# A nanobody against CutA, edit by edit

The target was the divalent-cation tolerance protein CutA: MMHVLLTTVDDRRKAEELARRVVEEGLAACVTVIPGATSFYRWRGKMERAGELVLLMKTLRPRKLMERLKEIHPYEVPELLVLRVGASREYLRWAEEETG

The starting binder was a 121-residue nanobody (VHH): QVQLVESGGGLVQAGGSLRLSCAASGFLPDVVGMRWYRQAPGKEREWVAAIKLLDGSTYYADSVKGRFTISRDNAKNTVYLQMNSLKPEDTAVYYCNVVKLKTFRREEEYWGQGTQVTVSA

Folding the sequences together gives this model.
Amino acid sequence: MMHVLLTTVDDRRKAEELARRVVEEGLAACVTVIPGATSFYRWRGKMERAGELVLLMKTLRPRKLMERLKEIHPYEVPELLVLRVGASREYLRWAEEETG
Amino acid sequence: QVQLVESGGGLVQAGGSLRLSCAASGFLPDVVGMRWYRQAPGKEREWVAAIKLLDGSTYYADSVKGRFTISRDNAKNTVYLQMNSLKPEDTAVYYCNVVKLKTFRREEEYWGQGTQVTVSA
């Protein structure tokens, strides 16, 4: 029932704006913004790295959140990973109340 | 350096139509999105429309929905904005914005210099 949507953004102001918007729109109960991440990946045969912020979006509406993020995410091709998670009963109830 | 060039702006009466186009002056690989923005005098630049090139999805600001259509020419890497039922409130400098991948995790934006659209009452 509860999901965490993981995405990344390379700018603190854009990350915080995105977090605020999805919480305000009721698509996420909470978004945690974690600075200081480094991503390592290959691109056309070369090792690349990028500094970014990770956003953990706690949501009861992962599909709706995903579709909204395709529209408003600062990147045209964003990382959008969804994990189904267990949650404590109290946290789940709160999330239901704040996004219901 | 690749430049974006907008064209098609001008003066038009309310209710009229204009078609804006935006083309790159050279080779611009790995384009993933194209957008239009506008800026009226004394106001902040606002987003108008977008097209995602990987799946063709289009998006519009509420103020232009149903009146404006963004499209692209697949062969030319050119983006268009068809503006119908124009209102004086649409008066602004319209900017083309193109997003390309520098790497999979790094995007770069390119901006045109703008084209003036003036809608008279």

The site combined a strand surface bearing Y41, W43, E48 and E52, loop residues R44, P74 to V77 and E79, and a helix carrying K70 and E71. Numbering runs sequentially along each chain and follows no antibody scheme. All structures were computed, and every binding outcome is a prediction from a modelled interface, not a measurement.

## The E76 loop and the aromatic pair Y41 and W43

In CDR1, the binder's R35 formed a salt bridge with target E76. The R35→V variant was built from the starting design, which served as the running best, and was predicted to be much the weaker binder. It could not be placed reliably on CutA. Valine has neither arginine's reach nor its charge, so the lost ion pair was a likely cause.

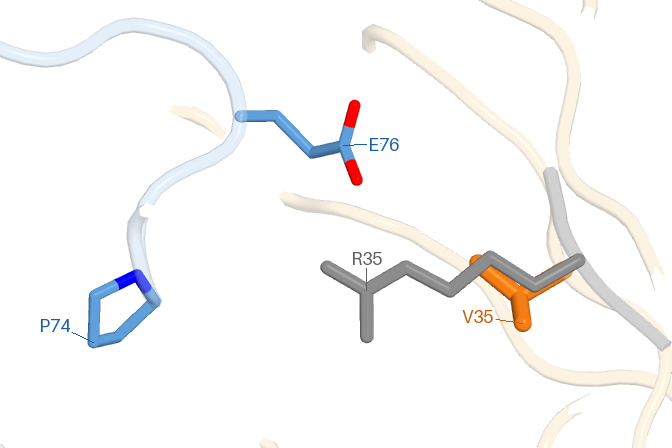
R35→V laid onto the earlier pose near target P74 and E76, with the old side chain gray, the new one orange and target residues blue. Only one of the repeated predictions is pictured each time, with dashes for its possible hydrogen bonds; a bond that most other predictions lack is treated as absent in the text.

T103→L/R106→G changed CDR3, where T103 hydrogen-bonded to target Y41 and lay against Y41, W43 and E48, while R106 only grazed Y41 and A50. In the model, this binder underperformed the running best by a wide margin, and its placement was uncertain. Leucine removed a hydroxyl and glycine may have loosened the loop, but the effects could not be separated.

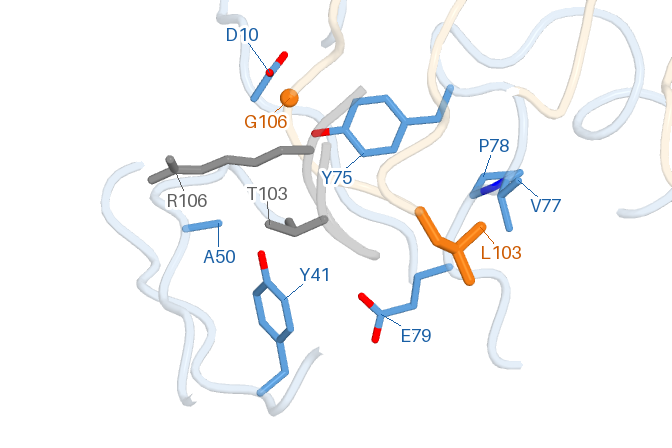
T103→L/R106→G laid onto the earlier pose, with target residues including Y41 and A50.

F104→R replaced a CDR3 ring that rested on target Y41 and W43. Relative to the running best, predicted binding deteriorated sharply, and no dependable pose emerged. Arginine can pair with aromatic rings, but shielding its charge from water probably cost more than this patch returned.

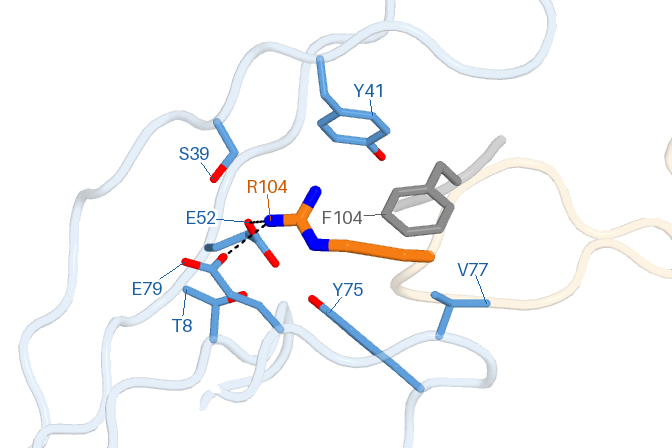
F104→R among target residues including Y41, E52, V77 and E79.

D30→Y/F104→R combined that substitution at the aromatic pair with the replacement of CDR1's D30, a salt-bridge partner of target R44. With both in place, the modelled binder appeared to fall far short of the running best. Its position was again unresolved. Since F104→R alone had done similar damage, little could be learned about the tyrosine.

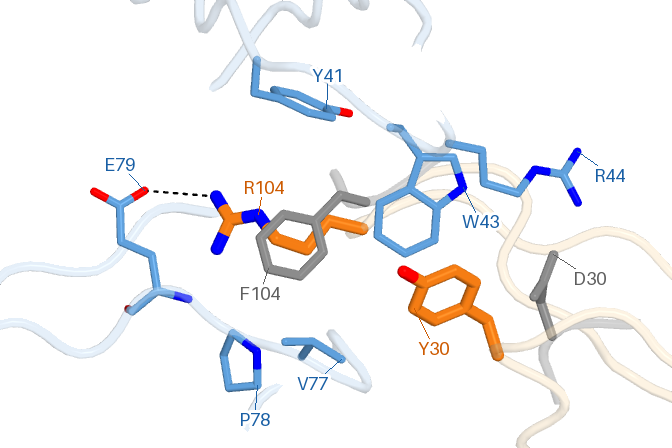
D30→Y/F104→R with target Y41, W43, R44 and V77.

In CDR2, K52 lay along target K70, hydrogen-bonded to the backbones of K70 and E76, and formed a salt bridge with E76. K52→T greatly weakened predicted binding and left no trustworthy model of the complex. Short, neutral threonine probably could not stand in for an amine that tied the helix and loop to the binder.

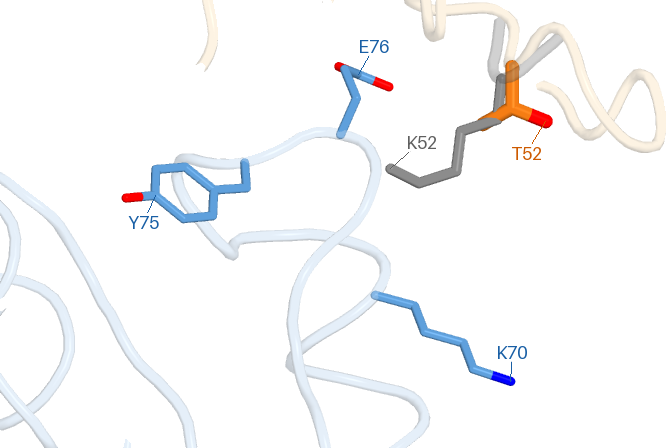
K52→T laid onto the earlier pose beside target K70, Y75 and E76.

F104→H swapped the binder's phenyl ring on target Y41 and W43 for an imidazole. Compared with the running best, still the starting design, this binder showed a loss of predicted affinity. H104 touched both target rings, so the contacts alone did not explain the drop. A more polar side chain may simply have suited the patch less well.

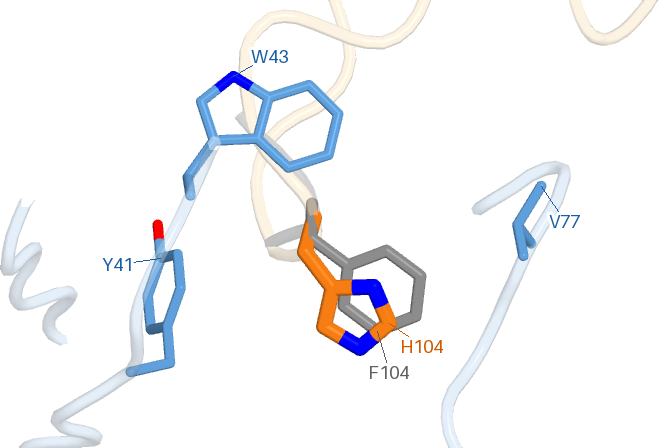
F104→H beside target Y41, W43 and V77.

CDR3's E107 sat against target Y75 and E76 and hydrogen-bonded to the backbones of E76 and V77. The E107→Q variant was predicted to be the stronger binder and became the running best. Q107 stayed on Y75 and bonded to the backbones of P74 and E76, while the binder's F104 gained contact with V77. The amide probably relieved repulsion near E76, and it can also donate hydrogen bonds to backbone carbonyls.

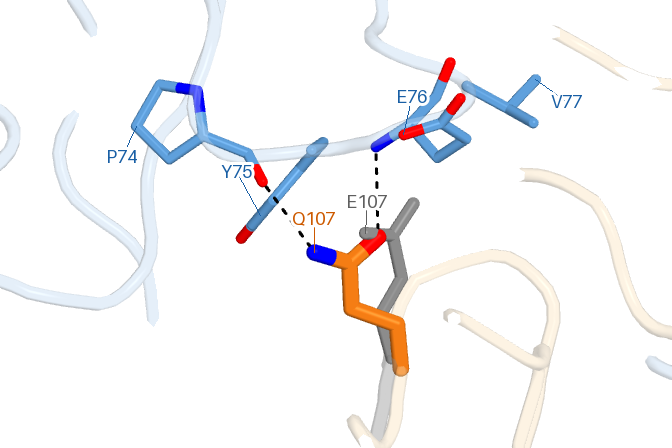
E107→Q beside target P74, Y75, E76 and V77.

## The strand surface and neighbouring R44

K102→E/F104→R altered two CDR3 residues: K102 bonded through its backbone to target W43, and F104 covered Y41, W43 and V77. The binder underperformed the running best in the prediction. E102 kept the backbone bond, whereas R104 held both rings but lost V77. The binder's R105 gained packing on A50 and E52 and lost its bond to T8. Given its earlier showing, R104 was the likelier cause, though E102 was never tested alone.

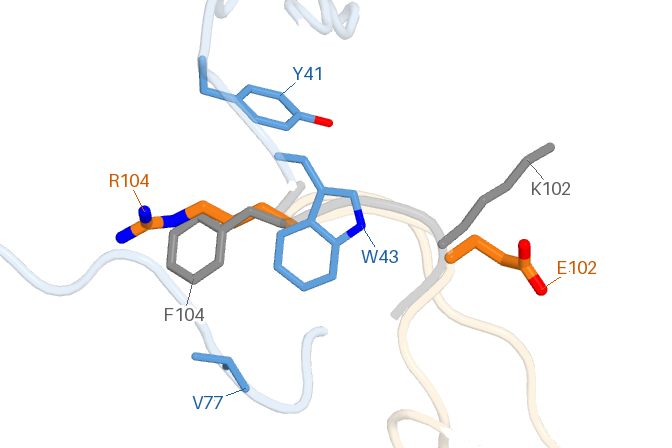
K102→E/F104→R with target Y41, W43 and V77.

D30→Y/F104→I replaced the aspartate paired with target R44 and the ring covering Y41, W43 and V77. Predicted binding improved, and both edits joined Q107 in the running best. Y30 lay against W43 and R44 and hydrogen-bonded to R44, while I104 kept the phenylalanine's partners. Elsewhere in the binder, R105 reached target S39, R106 bonded to the R49 backbone, and L101 left W43. Neither edit could be credited alone, but position 104 apparently did not require a ring.

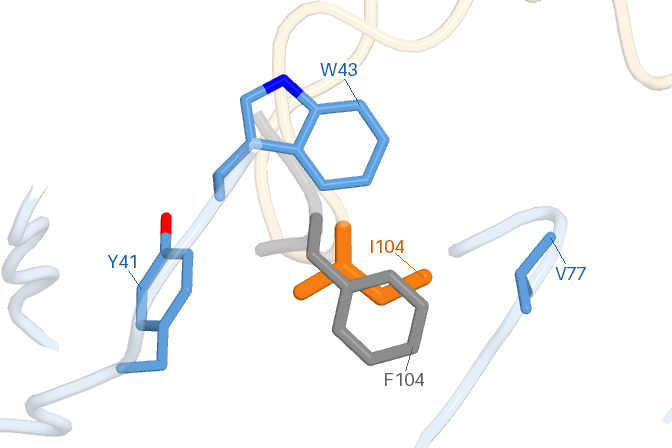
F104→I against target Y41, W43 and V77.

R105→K changed a CDR3 residue that hydrogen-bonded to target T8, touched S39, Y41 and E52, and formed salt bridges with E52 and E79. With lysine in place, the modelled binder appeared to outbind the running best, and the edit was carried forward. K105 gave up T8 but kept the rest and added A50. The binder's L101 returned to W43, and its R106 paired with E48. The slimmer cation may have let the loop settle more closely.

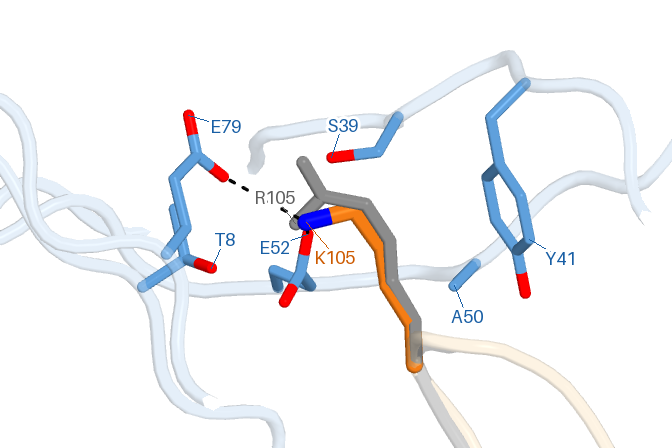
R105→K among target T8, S39, Y41, A50, E52 and E79.

The binder's I104 now occupied the patch formed by target Y41, W43 and V77. I104→R severely weakened predicted binding, leaving no convincing arrangement of the two proteins. As a single edit, arginine had now fared poorly against both phenylalanine and isoleucine, which suggested a preference for nonpolar side chains here.

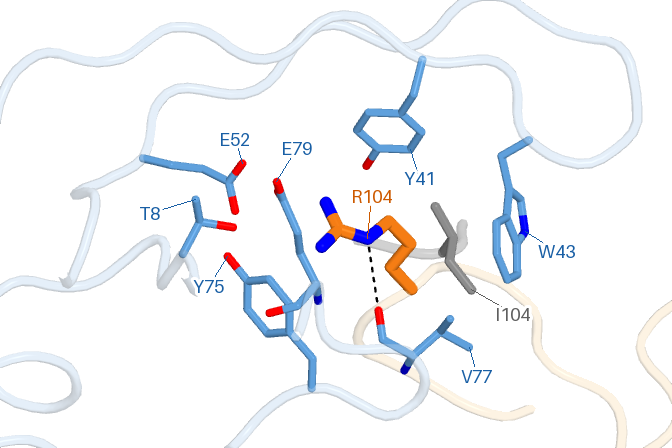
I104→R with target residues including Y41, W43 and V77.

## Contacts around E76 and Y41

V99→I enlarged a CDR3 side chain that touched target E76. Compared with the running best, the binder showed essentially no change in predicted affinity, and valine was kept. I99 still met E76, while the binder's Y59 lost contact with K70. The extra carbon seemed to be tolerated without finding a new partner.

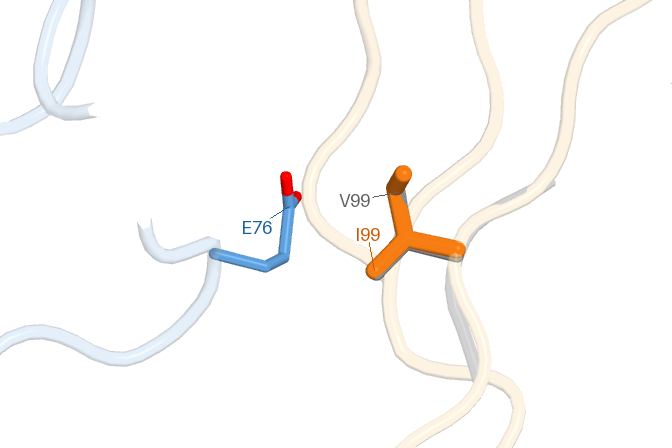
V99→I beside target E76.

CDR1's V32 rested on target E76 and V77, and CDR3's T103 bonded to Y41 while touching Y41, W43 and E48. The V32→Y/T103→A variant, built from the running best, was computed to be a far weaker binder. Y32 only brushed E76, and A103 kept the packing without the hydrogen bond. The binder's Y30, K52 and K105 lost packing on W43, K70 and A50, respectively, although K105 gained a backbone bond to Y41. An oversized tyrosine, the missing hydroxyl or both could have been responsible.

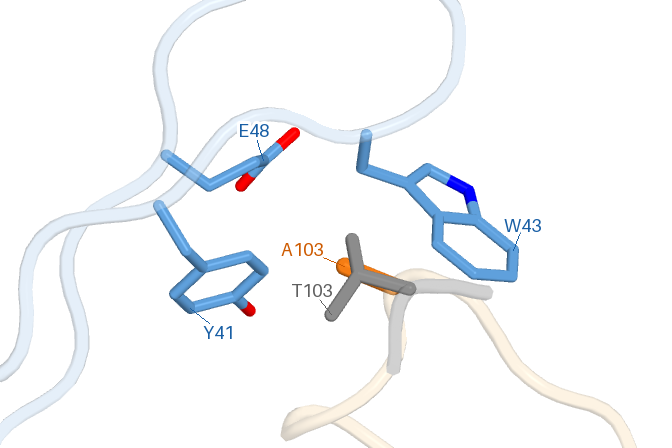
T103→A with target Y41, W43 and E48.

T103→S removed only a methyl group from that same threonine on target Y41, W43 and E48. The modelled binder performed much like the running best, so threonine stayed. S103 kept the hydrogen bond to Y41 and its contact with both rings, losing only E48. The methyl therefore looked dispensable, at least with the hydroxyl still present.

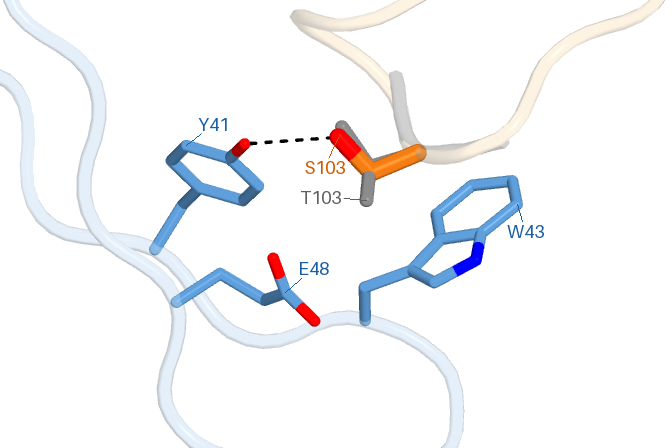
T103→S with target Y41, W43 and E48.

K105→T shortened the binder's lysine, which ran past target S39, Y41 and A50 and paired with E52 and E79. Relative to the running best, predicted binding deteriorated. T105 hydrogen-bonded to Y41 and touched Y41 and E52, but both salt bridges were gone. The binder's R106 traded E48 and the R49 backbone for D10 and the G51 backbone. These new contacts apparently did not make up for losing a cation between the glutamates.

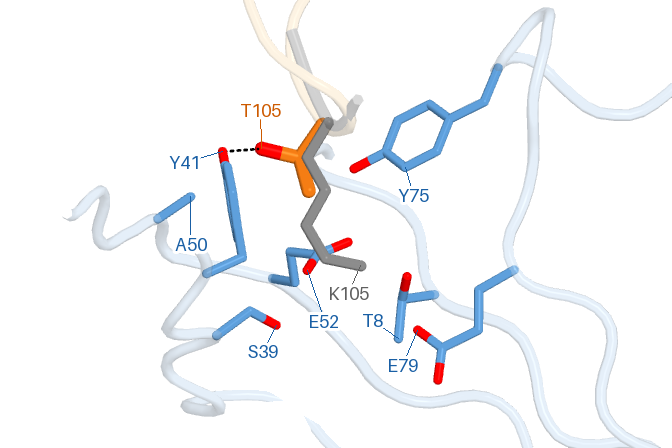
K105→T among target residues including Y41, E52 and E79.

## The helix and the CDR1 and CDR2 contacts

Y59→N replaced a CDR2 ring that spanned K70 and E71 on the target helix. With asparagine in place, the binder appeared in the model to underperform the running best. N59 touched only E71, and although the binder's L101 picked up V77, the smaller side chain probably covered too little of the helix.

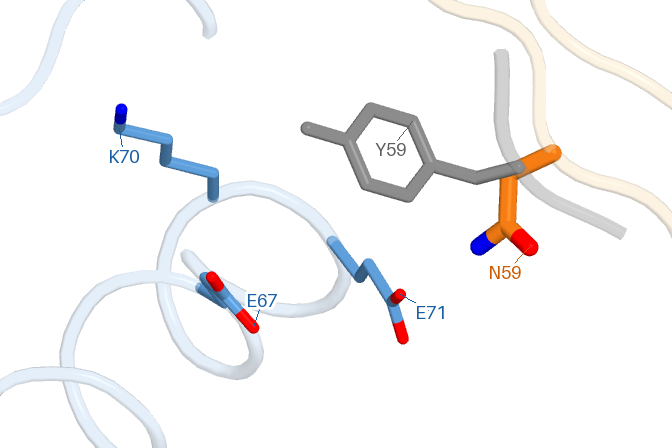
Y59→N beside target E67, K70 and E71.

The binder's K52 linked target K70 and E76, while its T103 bonded to Y41 alongside W43 and E48. K52→R/T103→F weakened predicted binding drastically, and the complex could not be modelled with confidence. Arginine kept the charge but changed its geometry, and phenylalanine put a large ring where a hydroxyl had been. Either might have disrupted the fit.

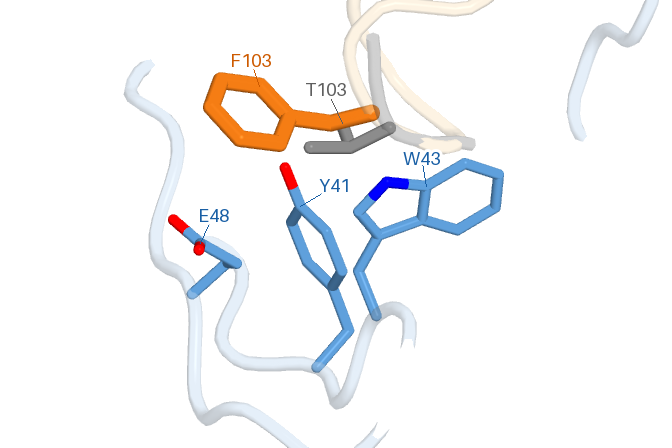
T103→F with target Y41, W43 and E48.

G33→I added a side chain at a CDR1 position that scarcely met target E76. Compared with the running best, the binder showed a large loss of predicted affinity. I33 pressed against E76 and the binder's L101 reached V77, but its K52 lost the salt bridge and backbone bond to E76, along with its packing on K70. The added bulk seemed to crowd out more valuable interactions.

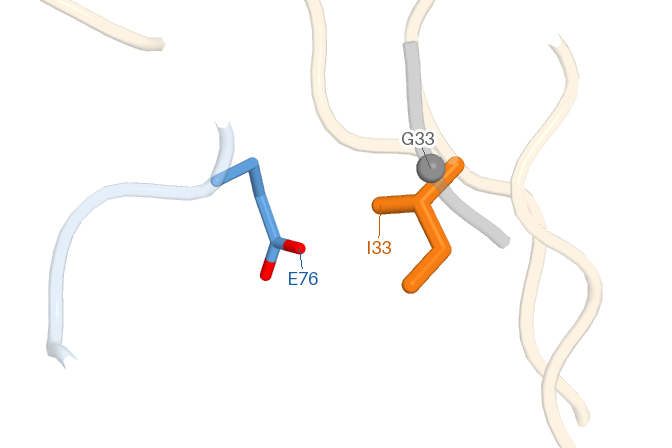
G33→I beside target E76.

The binder's Y30 lay on target W43 and R44 and hydrogen-bonded to R44, while its Y59 covered K70 and E71. The Y30→F/Y59→K variant was predicted to bind far more weakly than the running best. F30 kept the packing without the bond, and K59 made only a hydrogen bond to the E71 backbone. The binder's K52, V99 and I104 lost packing on K70, E76 and V77, respectively, while L101 gained V77. This suggested a broader shift that could not be assigned to either edit.

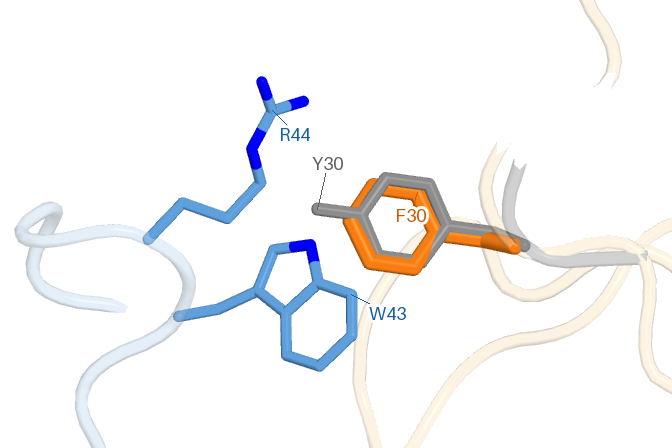
Y30→F beside target W43 and R44.

## The whole interface

The best design overall carried D30→Y/F104→I/R105→K/E107→Q. It had a confidently modelled interface and was predicted to bind far better than the start.

Its sequence was: QVQLVESGGGLVQAGGSLRLSCAASGFLPYVVGMRWYRQAPGKEREWVAAIKLLDGSTYYADSVKGRFTISRDNAKNTVYLQMNSLKPEDTAVYYCNVVKLKTIKRQEEYWGQGTQVTVSA

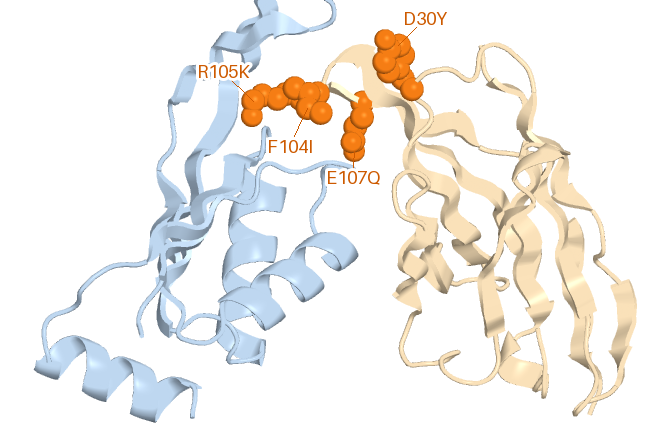
The final complex, with CutA pale blue, the binder pale orange and side chains that differ from the start as orange spheres.

The predictions favored a binder that met CutA's acidic residues with long, positive side chains: R35 and K52 at target E76, and lysine, ahead of arginine, at binder position 105 between E52 and E79. Beside the E76 loop, they preferred a neutral amide to a carboxylate at position 107.

Over target Y41, W43 and V77, they favored nonpolar isoleucine or phenylalanine at binder position 104, next to a small hydroxyl-bearing residue at 103. Tyrosine at 59 suited the helix. Tyrosine at 30 fitted against target W43 and R44, though its contribution was never isolated, and position 99 accepted valine or isoleucine.

The predictions argued against short, neutral residues at binder positions 35, 52 and 105, arginine or histidine at 104, asparagine at 59, and bulk at 33. Large side chains at 32 and 103 also looked unfavorable, although that evidence came only from paired edits.